The binder, a nanobody, covered a surface of strands and loops where exposed aromatic and aliphatic side chains lay among a few acidic ones. That surface belonged to an inducible metalloproteinase inhibitor-like protein from Centruroides, of which the sequence here may be a single domain. All structures and effects on binding below were predicted by a model, and none was measured at the bench.

Target sequence: MKLLIKSQLLLIFFVFIEGKPANVSVCSDPNEEFRLTGCEKQCSENIPEHCNGPRCMCKWDFARKGKKCVALKDCVRQFCTDPNAKFNSASGGERLCMSYGGIVYFDSFVPIPSCDCKPGYLHNCSLYNKCITEKECKNRMENPIKCF

Starting nanobody sequence: DVQLVESGGGLVQPGGSLRLSCAASGRIFGILQWGWFRQAPGKAREFVVAIRGDGSTHDAVSLEGRFTISRDNAKNTVYLQINSLRPEDTAVYYCASKVVVGNDDTGRLVVKTYWGQGTLVTVSS

Folding the sequences together gives this model.
Amino acid sequence: MKLLIKSQLLLIFFVFIEGKPANVSVCSDPNEEFRLTGCEKQCSENIPEHCNGPRCMCKWDFARKGKKCVALKDCVRQFCTDPNAKFNSASGGERLCMSYGGIVYFDSFVPIPSCDCKPGYLHNCSLYNKCITEKECKNRMENPIKCF
Amino acid sequence: DVQLVESGGGLVQPGGSLRLSCAASGRIFGILQWGWFRQAPGKAREFVVAIRGDGSTHDAVSLEGRFTISRDNAKNTVYLQINSLRPEDTAVYYCASKVVVGNDDTGRLVVKTYWGQGTLVTVSS
């Protein structure tokens, strides 16, 4: 416990005045926030399969690069890891290939940052970072998969 | 033929919390996106937060992370957790969804947008 009385009071007062410890119970990156559920965006080609919370995650306009969160515009290509996709910061619609090869198009409620599949490609079910060809989609009539 | 019903609205004091629910019923083959919106008296309806089919979320920046969306796919239900309520959060809150409601005779999927009737949240001062 060897802290000076002045140092202990200053540290305690600093923590309580700010409402959260600077380095203990708050997220270590100023562009992070604690979230109970969901997955943060990544600036890499590897998307973790086990990304759900609870944990500190990048804020919605940021993506994980190593241990830091960076603005999406600084890592646009790494946010969209499929070579057949292109990042769109304000995507208005989605085209999905569903279980039996059915194609669904629908408009998002608002423009949302997304990986838009290039022409000739569709998202694989709701895996928005995966693009498949229309031919691959048609093959699902004979070899269906479970999307939901 | 799909119906969305919100619940959980009410009167709360500033600084309080509420959890809203929205349950979808009817002929539902899948839900591709949920959204929460709100409309304060005399103002246009505004976007609050959405959750996509893969669980990713997108919220309005101005809400400072006080609004958290979650869902239970087995119950076709979406939730909105509202924390640190302020008087300016007083509004009618609406859920919305993009629903696969069937397929046509060639296997093409039909998607429709549905809105609930709204639930009132009042933050009293």
């Amino acid at each position: 416990m060897k802290l000076l009385i002045k140092s202990q009071l200053l540290l305690i007062f600093f923590v309580f005045i700010e409402g959260k410890p600077a380095n203990v119970s708050v997220c270590s990156d100023p562009n992070e926030e604690f979230r109970l559920t969901g997955c943060e965006k990544q600036c890499s080609e590897n998307i973790p399969e086990h990304c759900n919370g609870p944990r500190c995650m990048c804020k919605w306009d940021f993506a994980r690069k190593g241990k830091k969160c960076v603005a999406l515009k600084d890592c646009v290509r790494q946010f969209c890891t499929d070579p057949n996709a292109k990042f769109n910061s304000a995507s208005g619609g989605e085209r999905l290939c569903m279980s039996y090869g059915g194609i669904v198009y629908f408009d998002s409620f608002v423009p949302i940052p997304s990986c838009d599949c290039k022409p000739g490609y569709l998202h694989n079910c709701s895996l928005y970072n995966k693009c498949i060809t229309e031919k691959e989609c048609k093959n699902r009539m004979e070899n269906p998969i479970k999307c939901f | 033929d799909v119906q969305l019903v919100e619940s959980g609205g009410g009167l709360v004091q500033p600084g309080g919390s509420l959890r809203l629910s929205c349950a979808a019923s009817g002929r539902i083959f899948g839900i591709l996106q949920w959204g929460w919106f709100r409309q304060a008296p005399g103002k246009a309806r505004e976007f609050v937060v959405a959750i996509r089919g893969d669980g990713s979320t997108h919220d309005a920046v101005s809400l400072e992370g006080r609004f958290t969306i979650s869902r239970d796919n087995a119950k076709n239900t979406v939730y909105l957790q509202i924390n640190s309520l302020r008087p300016e959060d007083t509004a009618v809150y609406y859920c919305a969804s993009k629903v696969v409601v069937g397929n046509d005779d060639t296997g093409r999927l039909v998607v429709k947008t549905y809105w609930g009737q709204g639930t009132l949240v009042t933050v009293s001062s």

Residues are numbered sequentially along each chain, without an antibody numbering scheme. Each round was compared with the parent sequence, the best design up to that point.

## Round 1: L32K and D59N

Binder Leu32, in CDR1, lay against target Phe106 and Phe148, while binder Asp59, in CDR2, touched and hydrogen-bonded to target Trp60. The double mutation ranked far lower and was dropped. No reliable binding pose emerged. Burying a charged lysine among aromatic rings was a plausible cause, although this round could not separate the two mutations.

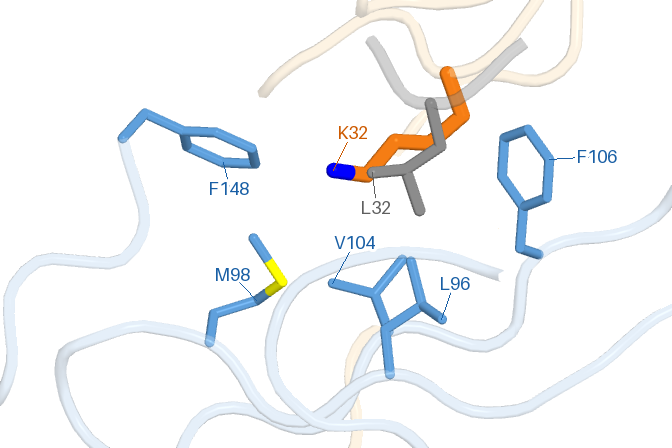
L32K, with the old side chain in gray, the new one in orange, and target residues including Phe106 and Phe148 in blue. Only one of the repeated predictions is pictured each time, with dashes for its possible hydrogen bonds; the text counts only contacts that most of the models share.

## Round 2: Q33I

Gln33 of CDR1 contacted target Ser108 and Phe109 and hydrogen-bonded to the Phe109 backbone. The calculation disfavored isoleucine, so glutamine stayed. Ile33 touched target Phe106 and Phe109, but its hydrocarbon side chain could not make the hydrogen bond. That loss, along with lost packing by binder Val111 and Thr113, apparently outweighed a new salt bridge from binder Lys98 to target Asp107.

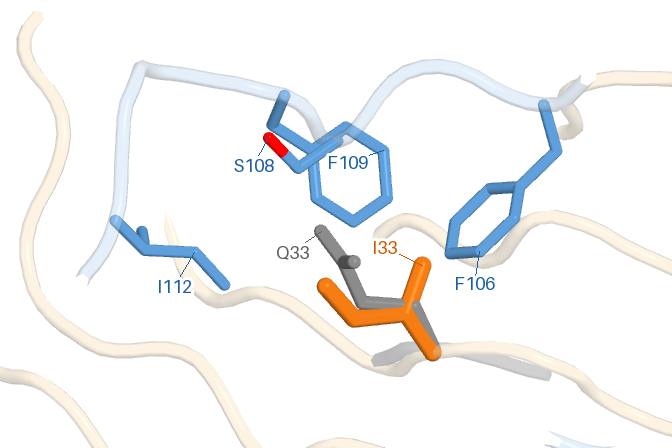
Q33I near target Phe106, Ser108 and Phe109, with the old binder laid onto the new pose.

## Round 3: R52K and V111G

Arg52 of CDR2 formed a salt bridge with target Glu94, hydrogen-bonded to Ser114 and lay against Ile112 and Tyr128. Val111 of CDR3 contacted target Phe106. The ranking was essentially unchanged, and the parent sequence was kept. In a shifted pose, Lys52 retained the salt bridge and hydrogen bond, while Gly111 only grazed target Val104 and Tyr105. Conserving the positive charge probably helped make the pair tolerable.

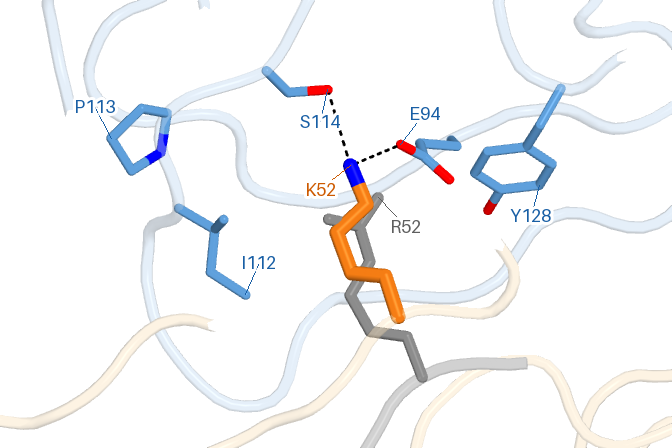
R52K beside target Glu94, Ile112, Ser114 and Tyr128.

## Round 4: R52Y and S97R

These mutations replaced binder Arg52, the partner of target Glu94, and CDR3 Ser97, which only brushed target Phe109. Together they were strongly disfavored and were discarded. The model could not place the variant with confidence. Tyrosine could not supply the salt bridge, and a long arginine at 97 may have crowded its surroundings, so either could have been responsible.

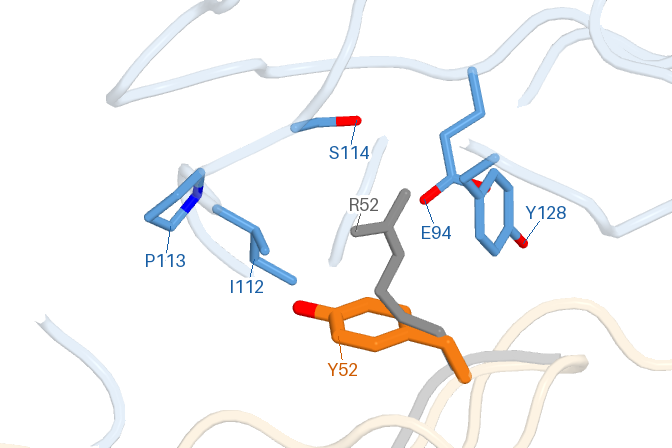
R52Y near target Glu94, Ile112 and Tyr128, with the variant laid onto the earlier design's pose.

## Round 5: L32Y

Binder Leu32, next to target Phe106 and Phe148, was mutated alone. Tyrosine ranked far lower, leaving the parent sequence in place. The predicted complex was too uncertain to interpret. As with lysine earlier, the result suggested that a larger, more polar side chain fitted this hydrophobic spot poorly.

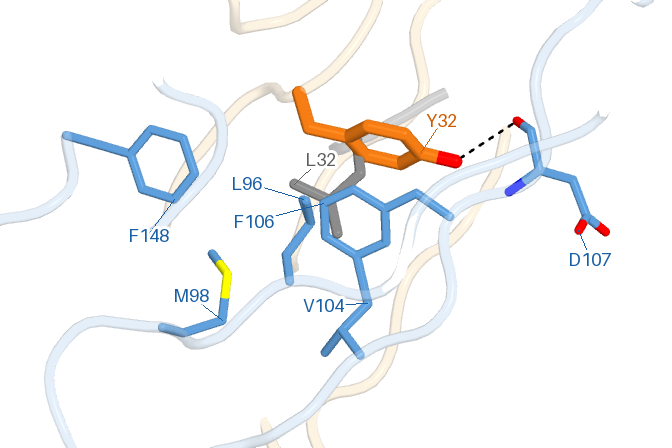
L32Y among target Leu96, Met98, Phe106 and Phe148.

## Round 6: G53Y and V100A

Gly53 of CDR2 scarcely reached target Ser126 and Tyr128, and Val100 of CDR3 had no consistent target contact. The calculation favored this variant, which became the parent sequence. The pose shifted, and Tyr53 hydrogen-bonded to target Glu94 while nestling against it and against Leu96, Phe106 and Phe148. Ala100 only grazed target Met98. A ring filling space that glycine had left empty was the likeliest explanation, though neither mutation was tested alone.

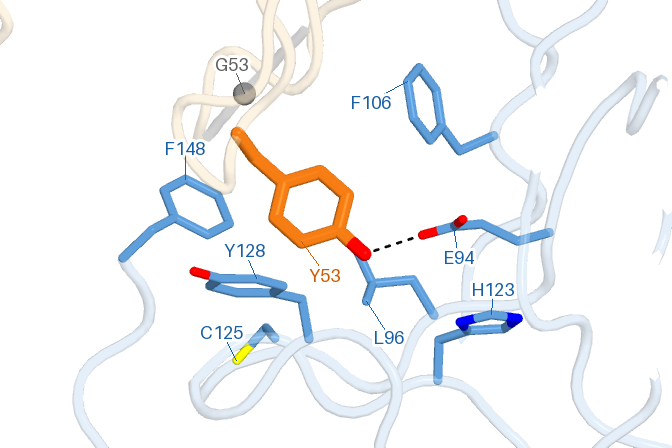
G53Y among target Glu94, Leu96, Phe106 and Phe148.

## Round 7: R52T and H58R

Binder Arg52 still paired with target Glu94, and both it and CDR2 His58 rested on target Ile112. This variant fell far below the parent sequence and was set aside. It had no dependable pose. The arginine introduced at 58 apparently could not stand in for the one removed at 52, and may have carried its own cost.

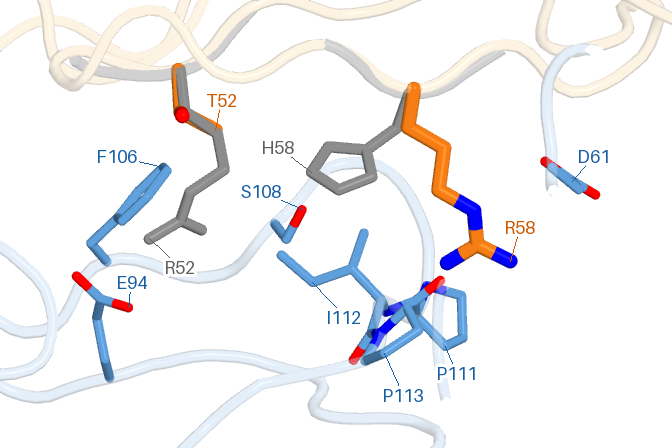
H58R and R52T near target Asp61, Glu94 and Ile112, with the variant laid onto the earlier design's pose.

## Round 8: D104T and T113L

In CDR3, Asp104 hydrogen-bonded to the backbone of target Ser99, Tyr100 and Gly102 and leaned on that tyrosine, while binder Thr113 touched target Phe109. The calculation strongly disfavored the pair, and neither was kept. No trustworthy pose remained. Threonine may have been unable to replace a carboxylate holding several backbone groups, or leucine may have crowded Phe109.

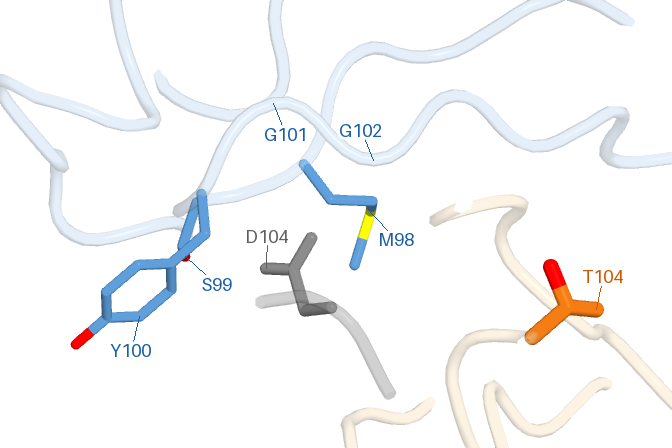
D104T beside target Ser99, Tyr100 and Gly102, with the variant laid onto the earlier design's pose.

## Round 9: W34T and A100Y

Binder Trp34, in CDR1, made only glancing contact with target Phe109, as binder Ala100 did with target Met98. A far lower ranking ruled out this combination. Thr34 still brushed Phe109, and the new tyrosine found no steady partner. The contacts did not explain so large a drop, but removing the bulky tryptophan may have disturbed the nanobody's own core.

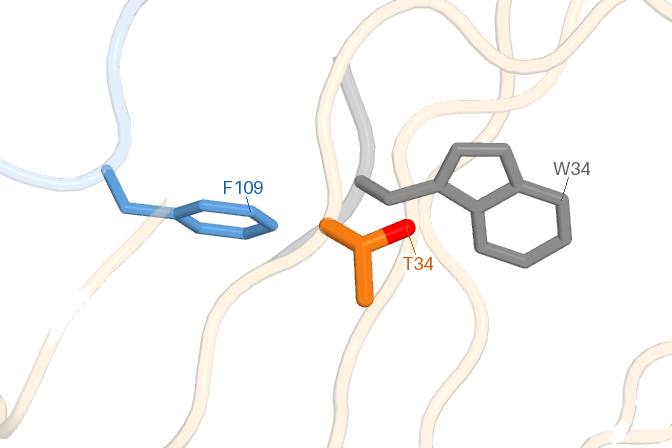
W34T next to target Phe109.

## Round 10: D54N and D59N

In CDR2, Asp54 had no lasting target contact, and Asp59 lay on target Trp60, close to the like charge of target Asp61. The variant ranked higher, and both mutations were carried forward. Asn54 remained free, Asn59 stayed on Trp60, and binder Thr57 gained a hydrogen bond to target Glu49. Neutral amides probably eased charge repulsion while preserving shape, though their separate contributions were unknown. The result also pointed to L32K as the likelier liability in round 1.

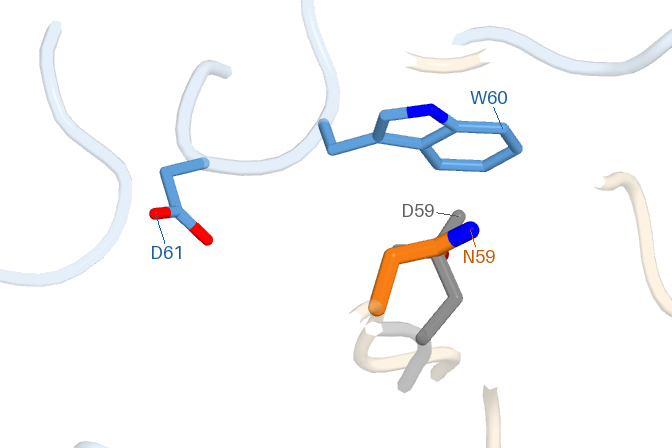
D59N beside target Trp60 and Asp61.

## Round 11: R52E

Besides its salt bridge to target Glu94, binder Arg52 now contacted target Phe106 and Ile112 and hydrogen-bonded to Ser108. Reversing its charge was heavily disfavored, and arginine was retained. The model found no convincing pose. This single mutation supported the inference that the position needed a positive charge, since glutamate would be expected to repel Glu94.

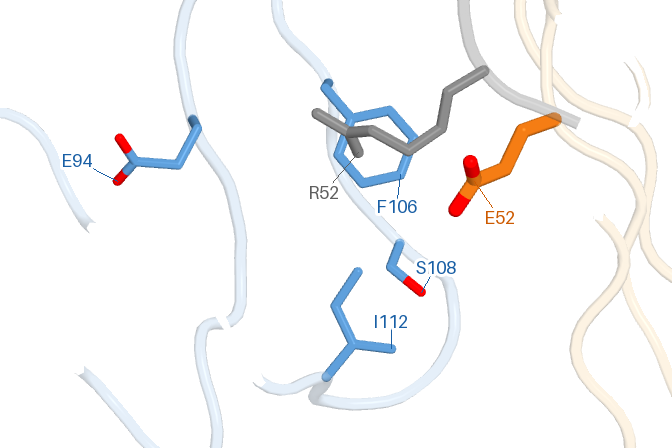
R52E near target Glu94, Phe106, Ser108 and Ile112.

## Round 12: K98T

Lys98 of CDR3 engaged target Asp107 through a salt bridge and a backbone hydrogen bond, and lay along target Phe109. Threonine ranked much lower and was not adopted. The variant's placement was uncertain. A short, neutral side chain presumably lacked both the reach to cover the ring and the charge to pair with Asp107.

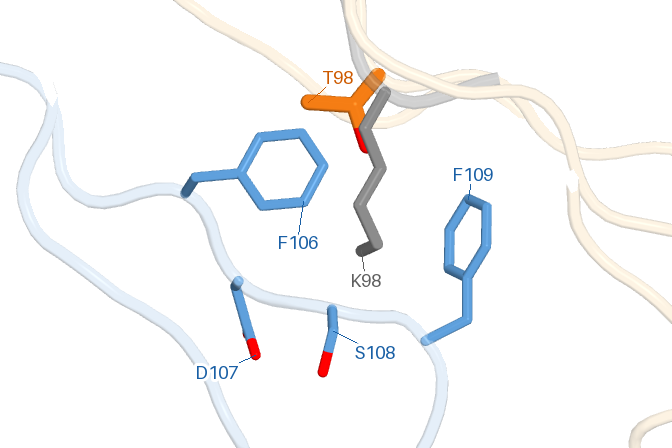
K98T near target Asp107 and Phe109.

## Round 13: A96Y

Ala96 of CDR3 sat directly against target Phe109. The calculation strongly disfavored tyrosine here, so the parent sequence stood. Tyr96 still touched Phe109, but binder Gln33 lost its hydrogen bond to that residue's backbone. The added bulk probably unseated Phe109 from a space that alanine had left open.

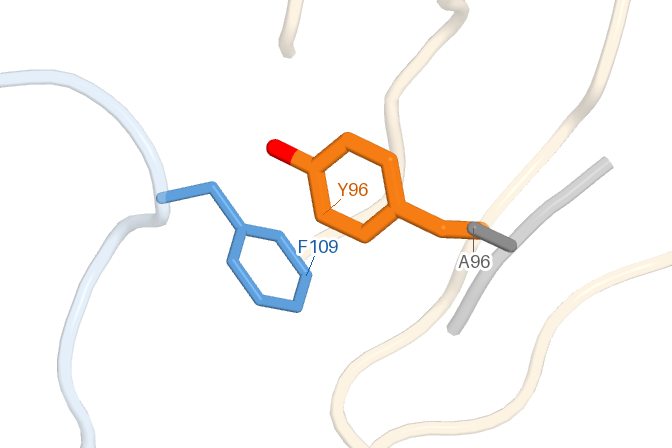
A96Y beside target Phe109.

## Round 14: V110I

Binder Val110, in CDR3, made no persistent contact with the target. Isoleucine ranked higher and joined the parent sequence. It also lacked a steady target partner, so direct contacts did not explain the gain. Elsewhere, binder Asn54 reached target Tyr128 and Phe148, and binder Ala100 settled on target Met98, while binder Leu32 lost Met98 and Phe148. A subtle adjustment of loop shape was one possibility.

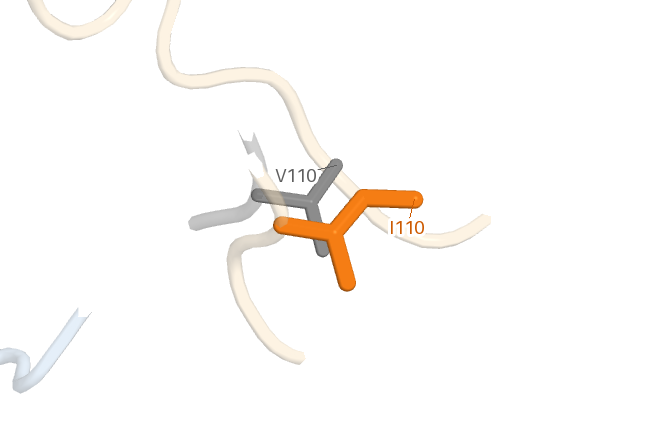
V110I in the binder, with no target residue close enough to be drawn.

## Round 15: R52G and V111M

Binder Arg52 held its contacts with target Glu94, Phe106, Ser108 and Ile112, and binder Val111 rested on target Val104 and Phe106. The double mutation ranked far lower and was rejected. No pose could be assigned reliably. Losing the arginine fitted the earlier pattern, although a penalty from methionine could not be excluded.

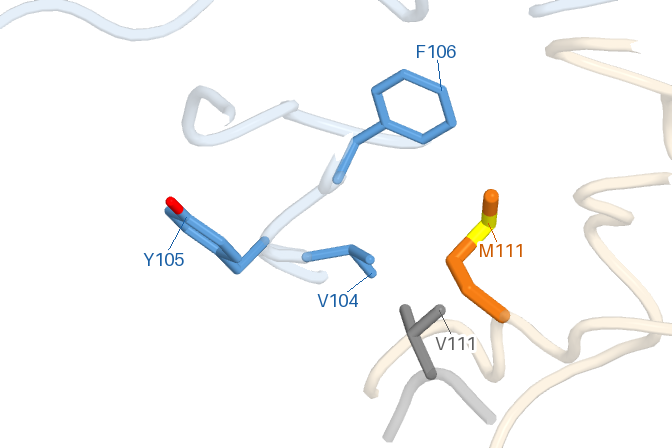
V111M near target Val104, Tyr105 and Phe106.

## Round 16: A50Y

Ala50 of CDR2 was barely within reach of target Phe109. Tyrosine was strongly disfavored by the calculation, and alanine remained. Tyr50 pressed against target Phe109, Val110 and Ile112, but binder Arg52 lost its contacts with target Phe106 and Ser108. The ring seemed to gain its own packing at the expense of its neighbors' fit.

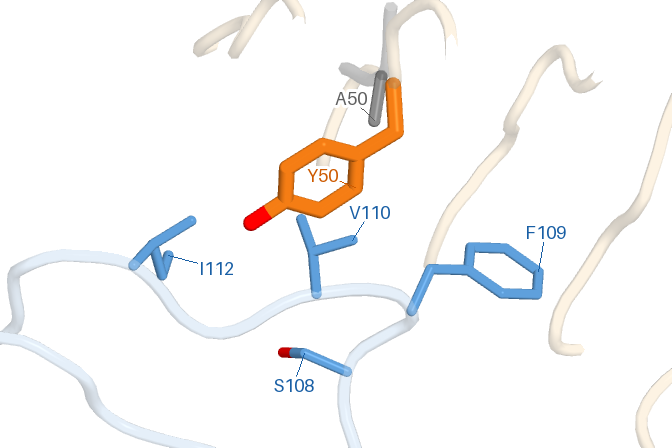
A50Y among target Ser108, Phe109, Val110 and Ile112.

## The resulting design and the target's preferences

The best design came from round 14. It carried G53Y, D54N, D59N, V100A and V110I, ranked far higher than the start, and had a confidently predicted interface.

Final nanobody sequence: DVQLVESGGGLVQPGGSLRLSCAASGRIFGILQWGWFRQAPGKAREFVVAIRYNGSTHNAVSLEGRFTISRDNAKNTVYLQINSLRPEDTAVYYCASKVAVGNDDTGRLIVKTYWGQGTLVTVSS

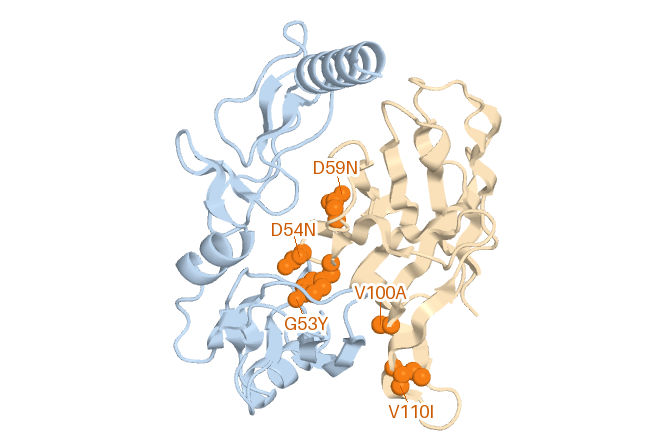
The whole final complex, with the target in pale blue, the binder in pale orange, and side chains that differ from the start as orange spheres.

The predictions favored a binder that enclosed target Phe109 without crowding it. Binder Phe37, Ala96 and Thr113 lined that site, Gln33 hydrogen-bonded to the target backbone, and the long, positive Lys98 both covered the ring and paired with target Asp107. Around target Phe106, the preferred design kept aliphatic Leu32 and Val111 and added Tyr53, whose ring met hydrophobic residues while it hydrogen-bonded to target Glu94.

The calculation also favored a positive side chain at binder position 52, facing Glu94, neutral amides at 54 and 59 as a pair, and isoleucine at 110. On this evidence, the things to avoid in the binder were removing the positive charge at 52 or 98, losing the hydrogen bond at 33, placing lysine or tyrosine at 32, and putting bulky rings at 50 or 96, even where they added contacts.